# A minibinder on the helical face of a bacterial S23 ribosomal protein

The surface that the binder covered on its target, a bacterial S23 ribosomal protein, was built mostly from helices. Aliphatic and aromatic side chains lay among arginines, glutamates and other polar groups.

Target sequence: MAFKFERLEVWQLALNYVDLIYDLSAMLPHSEDYNLKSQIRRAATSISLNIAEGSIGLTDAEQRRFISIAIRSLVETIACLHLIHRRKYLEDLAILRQAYRDGETLFKRLKAFQNALDTSAIREDSPTYEYDEPSPF

Starting binder, 64 residues: MSVETKIFALAFARAMKMVLEHVDKYGDNMTFEELSEYIEKNPAIQFPKARKIILKLEAENGGQ

Computed backbone of the complex, before any changes:
Amino acid sequence: MAFKFERLEVWQLALNYVDLIYDLSAMLPHSEDYNLKSQIRRAATSISLNIAEGSIGLTDAEQRRFISIAIRSLVETIACLHLIHRRKYLEDLAILRQAYRDGETLFKRLKAFQNALDTSAIREDSPTYEYDEPSPF
Amino acid sequence: MSVETKIFALAFARAMKMVLEHVDKYGDNMTFEELSEYIEKNPAIQFPKARKIILKLEAENGGQ
Repeated sequence: MAFKFERLEVWQLALNYVDLIYDLSAMLPHSEDYNLKSQIRRAATSISLNIAEGSIGLTDAEQRRFISIAIRSLVETIACLHLIHRRKYLEDLAILRQAYRDGETLFKRLKAFQNALDTSAIREDSPTYEYDEPSPF
Repeated sequence: MSVETKIFALAFARAMKMVLEHVDKYGDNMTFEELSEYIEKNPAIQFPKARKIILKLEAENGGQ
């Protein structure tokens, strides 16, 4: 049986975002290896890990809590992007702008996902959970 | 770690703490536009305490 999170749009978006953050943070100066670089990478990977962990949890309320942690980690990366810009670490802003746009998209989709869980959680005694389709991989 | 690097790490930690506290308090109803505006316009996130520390250090070192 395929894991539910493997078919989630937010999971796929988060993986792409993590890849972009790793590419972007590799351009930072050595002086940030143990500050901005390590923090933005840790926060980015936390997004995808919490989406996955919430998806294999037992309840919608538990999944909502992990999605909240993922959103918090995403906000941490957005704040890091602002600081990278302020420090003028990147000569070409294209990758920074792309990461900011992808971060915005992911934020909006995580909020939408979280809102859907709130509706489902209210109806705890009559869940309409359907069987997930097999993964295309 | 240089003094400048330590001051920027302090400013970063303070800015991140304030952003995350704001998300914890208002996050259920916060849009991305509201988040972006908070980050861009909040003077505390623009490192006022780190700036104050830097200015104090400059006055002590260059008080000639």

Every structure and binding outcome described here was predicted by computation, and none was measured. In each round, a script made one or more replacements in the best design so far, and the variant was compared with that design.

## Round 1: I39Y

I39, in the binder's second helix, became tyrosine. The starting design could not be placed reliably on the target, so the isoleucine had no assignable contacts. The predicted effect was negative, and I39 stayed. The variant's placement was also uncertain, leaving no structural explanation.

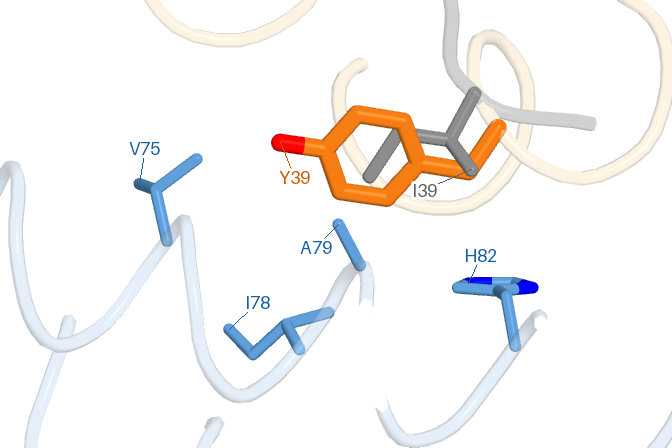
I39Y with target V75, I78, A79 and H82, the old side chain in gray, the new one in orange and target residues in blue. Only one of the repeated predictions is pictured each time, with dashes for its possible hydrogen bonds; some don't hold up in repeat predictions, and the text doesn't count them.

## Round 2: F8T/V23Y

In the first helix of the still unplaced binder, F8 became threonine and V23 became tyrosine. The predicted effect was strongly positive, and both replacements were carried forward.

The binder now had a defined position. T8 rested against target R87, while Y23 lay on target I71, R72 and V75 and hydrogen-bonded to K111. Tyrosine may have supplied an anchor that valine was too short to offer, and threonine may have fitted better beside the arginine. Their contributions could not be separated.

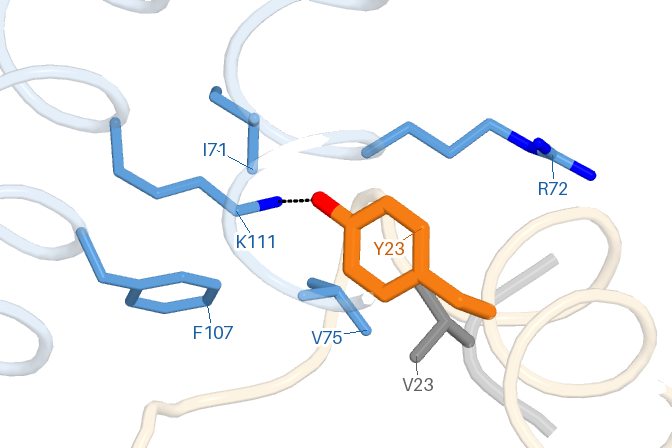
V23Y with target I71, R72, V75, F107 and K111.

## Round 3: F32L/I39V

Both replacements shrank side chains in the second helix, where F32 had touched target I78, Y100, E104 and F107, and I39 had touched target I78, A79 and H82. The pair had a strongly negative predicted effect and was dropped.

L32 kept the phenylalanine's partners, but V39 reached only H82, and binder L35 lost target F107. Looser nonpolar packing was a plausible cause, arising from either position or both.

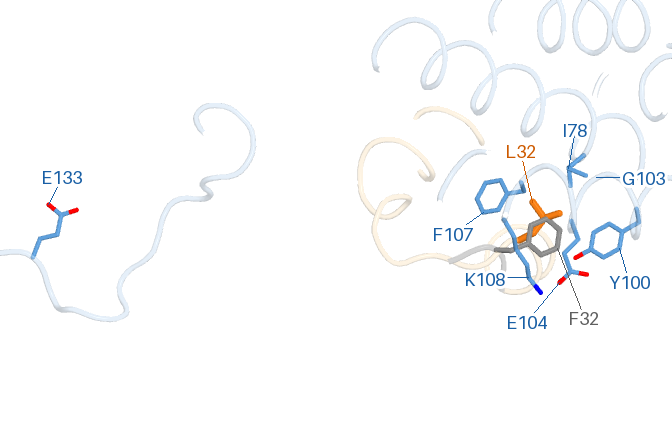
F32L among target I78, Y100, E104 and F107.

## Round 4: F32Y

A hydroxyl was added to binder F32, the ring seated against target I78, Y100, E104 and F107. The predicted effect was large and negative, so phenylalanine remained.

Y32 met target E104, F107 and K108 but left I78 and Y100. Binder S36 lost its hydrogen bond to Y100, and binder I39 lost I78. The site apparently could not accept the longer, more polar ring without disturbing neighboring contacts.

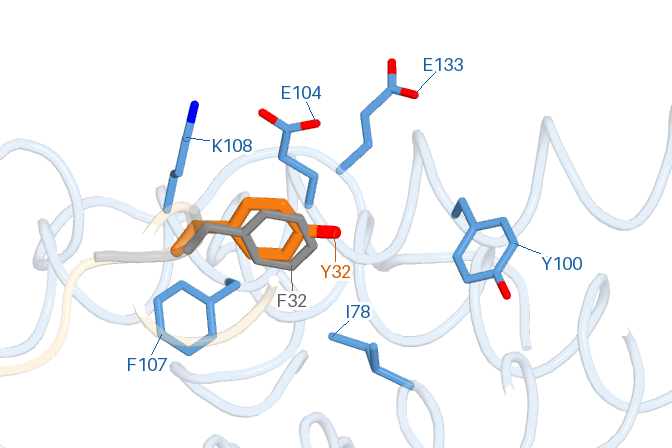
F32Y with target I78, Y100, E104, F107 and K108.

## Round 5: E33V

Valine replaced E33, a second-helix glutamate that formed a salt bridge with target K108 but also sat near the like charges of target E104 and E133. The predicted effect was negative, and the replacement was discarded.

V33 only grazed E133. Losing the salt bridge may have cost more than relieving the repulsion returned.

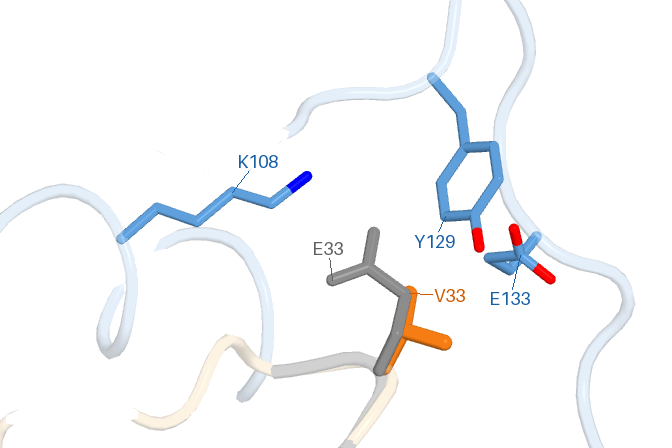
E33V with target K108, Y129 and E133.

## Round 6: F12D

F12, which lay against target L36 and L83 from the first helix, became aspartate. The predicted effect was about neutral, and F12 was retained.

D12 kept L83, hydrogen-bonded to target N35 and formed a salt bridge with target R87, although it approached the negative charge of target E32. The new polar interactions seemed roughly to repay the loss of the ring.

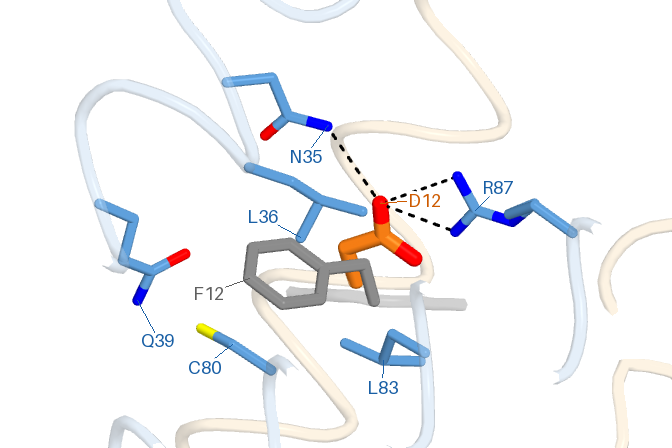
F12D with target N35, L36, L83 and R87.

## Round 7: F32Y/E33D

Tyrosine again replaced binder F32 beside target I78, Y100, E104 and F107, while binder E33, the partner of target K108, was shortened to aspartate. Together they had a strongly negative predicted effect, and neither was kept.

Y32 again lost I78 and Y100. D33 lost the salt bridge yet stayed near the like charge of E104. Because F32Y alone had been very costly, the aspartate's share was unclear.

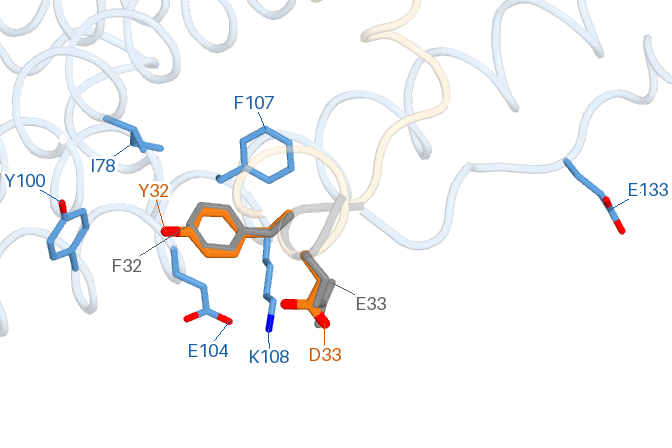
F32Y/E33D with target I78, Y100, E104, F107 and K108.

## Round 8: D24E

D24, in the first helix, leaned on target R72 and formed a salt bridge with it. Lengthening it to glutamate had a negative predicted effect, and aspartate stayed.

E24 preserved the salt bridge but no longer packed against the arginine. This suggested that the geometry of the pair mattered along with its charges.

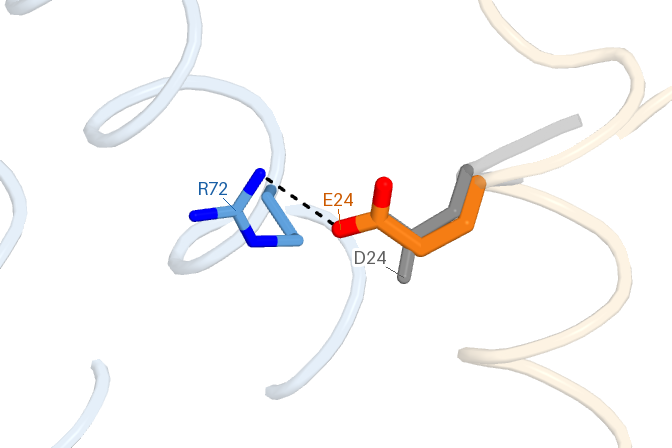
D24E beside target R72.

## Round 9: D24W

The same binder aspartate, paired with target R72, was exchanged for tryptophan. The predicted effect was strongly negative, and D24 was again retained.

W24 found no lasting contact with the target. The penalty exceeded that of glutamate, probably because the charge pairing was now lost as well as the packing.

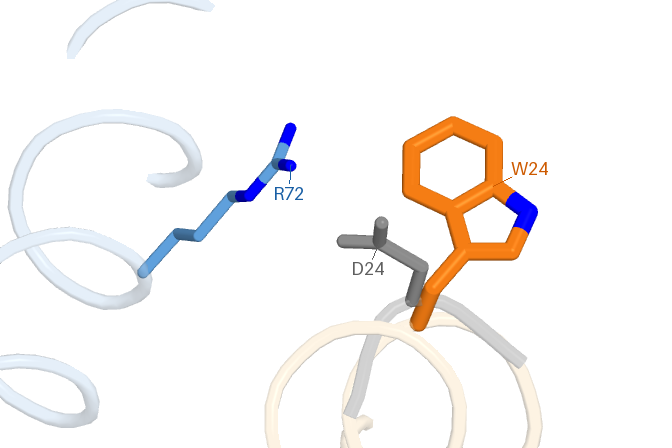
D24W beside target R72.

## Round 10: P43L

Leucine replaced P43, a second-helix proline that touched target R86. The predicted effect was positive, and L43 joined the best design so far.

L43 settled against target H82 and L83. Binder T8 and F12 gained contacts with target L83 and A79, respectively, although other contacts disappeared, including the salt bridge from binder E33 to target K108. Leucine offered more nonpolar surface and, unlike proline, a backbone NH for helical hydrogen bonding. Either property could have helped.

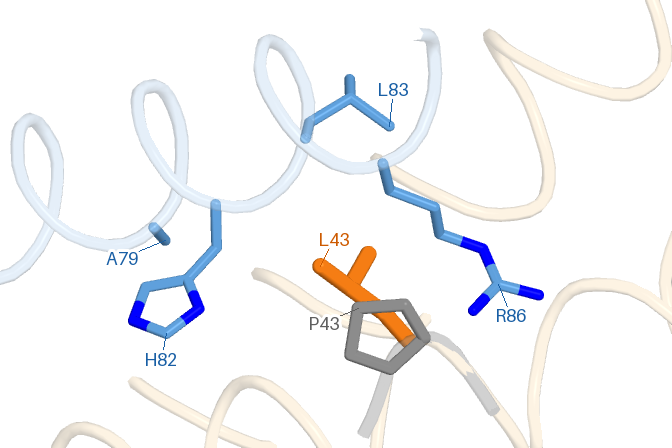
P43L with target A79, H82, L83 and R86.

## Round 11: L20Q/F32W

L20, which touched target R72 from the first helix, became glutamine, and binder F32, against target I78, Y100, E104 and F107, became tryptophan. A large negative predicted effect followed, and the pair was set aside.

Q20 stayed on R72 and hydrogen-bonded to its backbone, while W32 added target G103 to the earlier partners. However, binder F12 lost target L36, and binder Y23 lost target V75. The bulkier ring or the polar glutamine may have shifted the binder, offsetting the local gains.

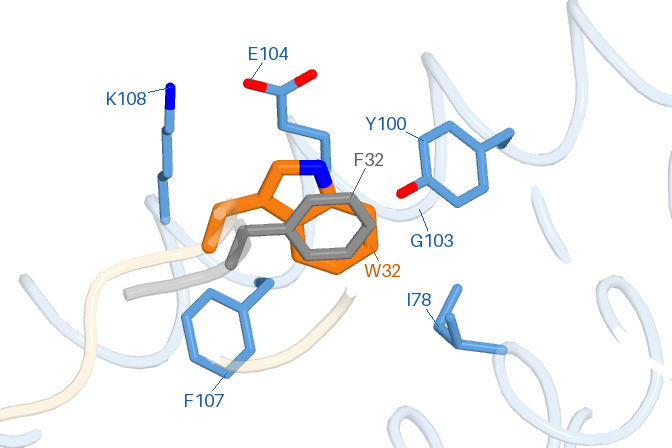
F32W with target I78, Y100, G103, E104 and F107.

## Round 12: R51E

The charge of R51, a second-helix residue with no persistent target contact, was reversed. The predicted effect was essentially neutral, and arginine stayed. E51 did not engage the target either, which probably explained the indifference.

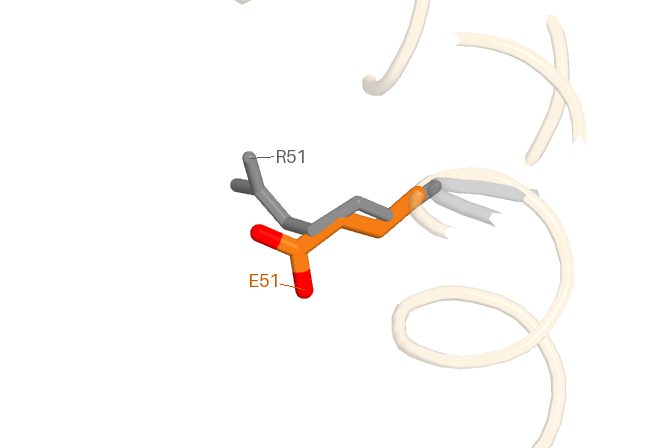
R51E, with no target residue near enough to be drawn.

## Round 13: M16L

M16, lying against target E76 and A79 from the first helix, became leucine. This replacement had a positive predicted effect and was carried forward.

L16 touched only E76. Binder L20 gained target V75, while binder F12 lost target L36. These contacts did not clearly explain the gain, although the less flexible leucine may have steadied the helix against the target.

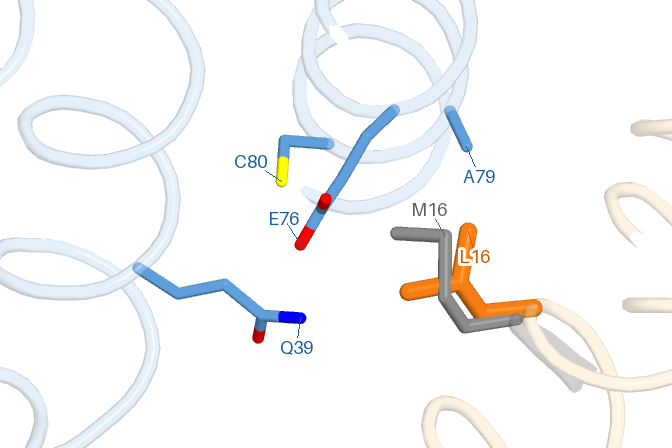
M16L with target Q39, E76, A79 and C80.

## Round 14: A44D

Aspartate replaced A44, which just brushed target R86 from the second helix. The predicted effect was close to neutral, so alanine was kept.

Binder D44 and E40 both formed salt bridges with R86, while binder L43 traded target L83 for R86. Charge pairs at an interface edge compete with water, and any benefit here may have been cancelled by the altered packing.

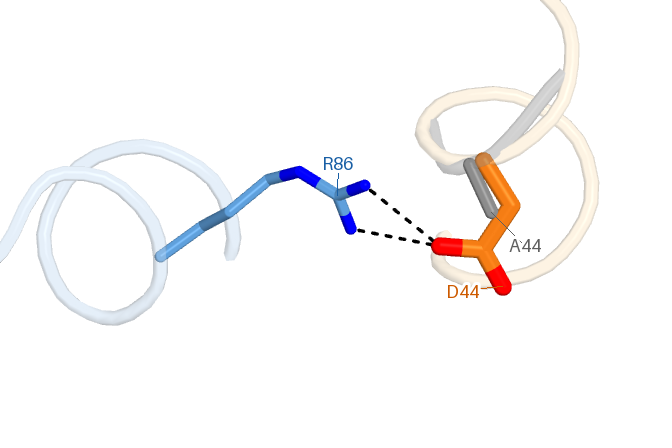
A44D beside target R86.

## Round 15: L20F/L35P

Binder L20, on target R72 and V75, became phenylalanine, and L35, on target V75 and F107 from the second helix, became proline. The predicted effect was strongly negative, and both leucines stayed.

The variant had no reliable position on the target. Proline could have distorted the helix while removing a nonpolar contact, but crowding by F20 could not be excluded.

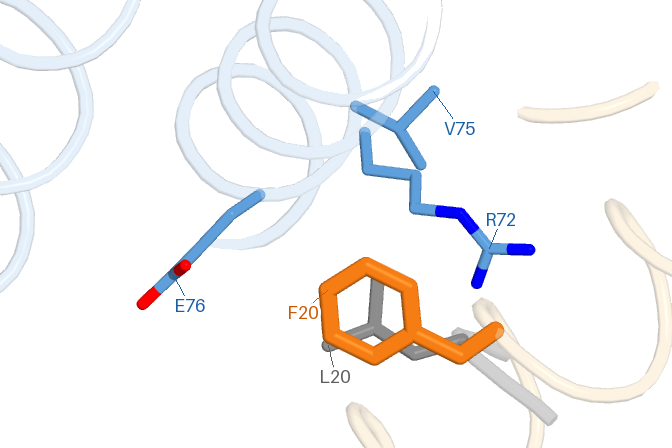
L20F with target R72, V75 and E76.

## Round 16: L35F/I39L

Phenylalanine replaced binder L35, which touched target V75 and F107, and leucine replaced binder I39, which touched target I78, A79 and H82. Their joint predicted effect was large and negative, and neither was adopted.

F35 exchanged F107 for I78, L39 kept the isoleucine's partners, and binder L43 lost target L83. Both new side chains were hydrophobic, so shape was the likelier problem.

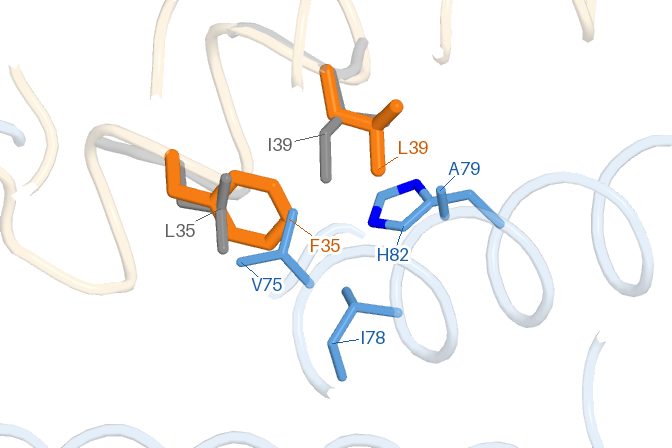
L35F/I39L with target V75, I78, A79 and H82, the old binder superimposed on the new pose.

## Round 17: T8D

Binder T8 touched target L83 and R87 and hydrogen-bonded to the arginine. Its replacement by aspartate had a negative predicted effect, and threonine remained.

D8 formed a salt bridge with R87 but left L83, and binder F47 lost its contact with R87. Threonine probably suited this boundary because it was compact and offered both a methyl group and a hydroxyl.

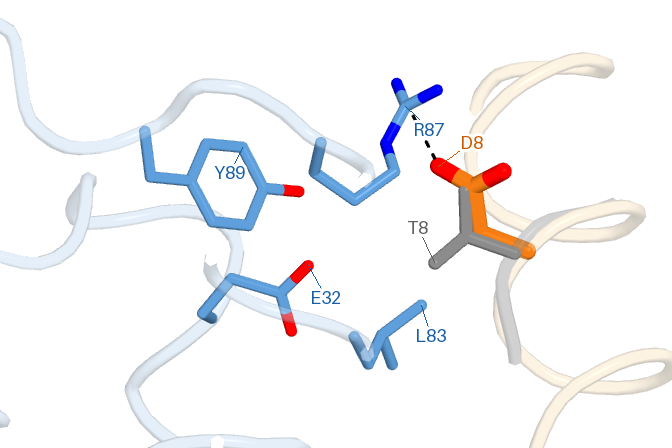
T8D with target E32, L83, R87 and Y89.

## Round 18: Y23W/F32N

Binder Y23, against target I71, V75 and F107, became tryptophan, and binder F32, against target I78, Y100, E104 and F107, became asparagine. The predicted effect was strongly negative, and the pair was rejected.

The binder could no longer be placed with confidence. Changing both rings around F107 may have undone that part of the interface, but neither replacement was tested alone.

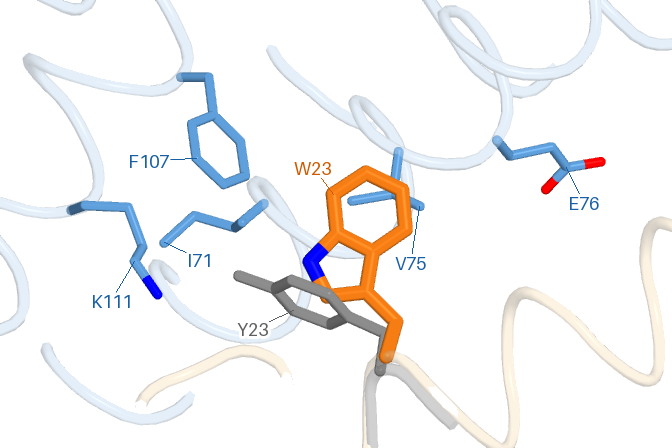
Y23W with target I71, V75, E76, F107 and K111, the variant superimposed on the earlier design's pose.

## The resulting design: F8T/M16L/V23Y/P43L

The best design overall was the one reached in round 13. Relative to the start, its replacements had a strongly positive predicted effect, and its interface was modelled with confidence.

Final sequence: MSVETKITALAFARALKMVLEHYDKYGDNMTFEELSEYIEKNLAIQFPKARKIILKLEAENGGQ

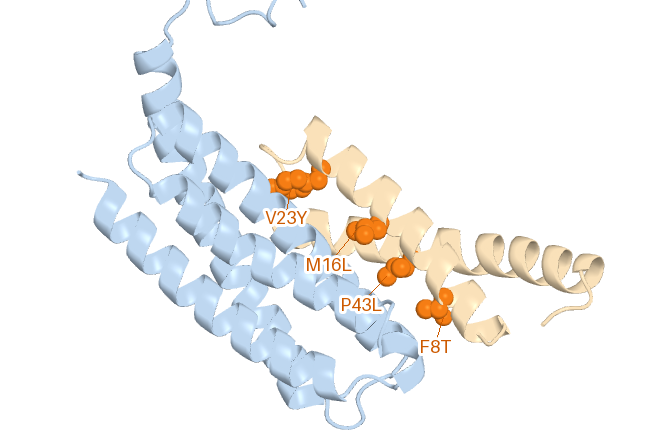
The whole final complex, with the target in pale blue, the binder in pale orange and the side chains that differ from the start as orange spheres.

## What the predictions favored

The predictions favored closely fitted nonpolar side chains along the target surface formed by I71, V75, I78, A79, H82, L83 and F107. On the binder's second helix, this meant phenylalanine at 32, leucines at 35 and 43, and isoleucine at 39. Single replacements supported F32 and L43, whereas the case for L35 and I39 rested mainly on paired changes. Binder F47 extended the packing, S36 and E40 hydrogen-bonded to target H82, and the binder's loop backbone at G27 and D28 engaged target K111, although none of these was varied.

On the first helix, the preferred residues were threonine at 8, leucine at 16 and a short acidic side chain at 24, facing target R72. Leucine at 20 and tyrosine at 23 covered target V75, but were tested only in pairs. Binder position 12 accepted either phenylalanine or aspartate, and positions 44 and 51 tolerated a negative charge without benefit.

The predictions argued against changing the ring at binder position 32, swapping the glutamate at 33 for valine, enlarging the side chain at 24 and, less certainly, placing proline at 35. New salt bridges to target R86 or R87 brought no predicted gain, and each came with a loss of existing nonpolar contact.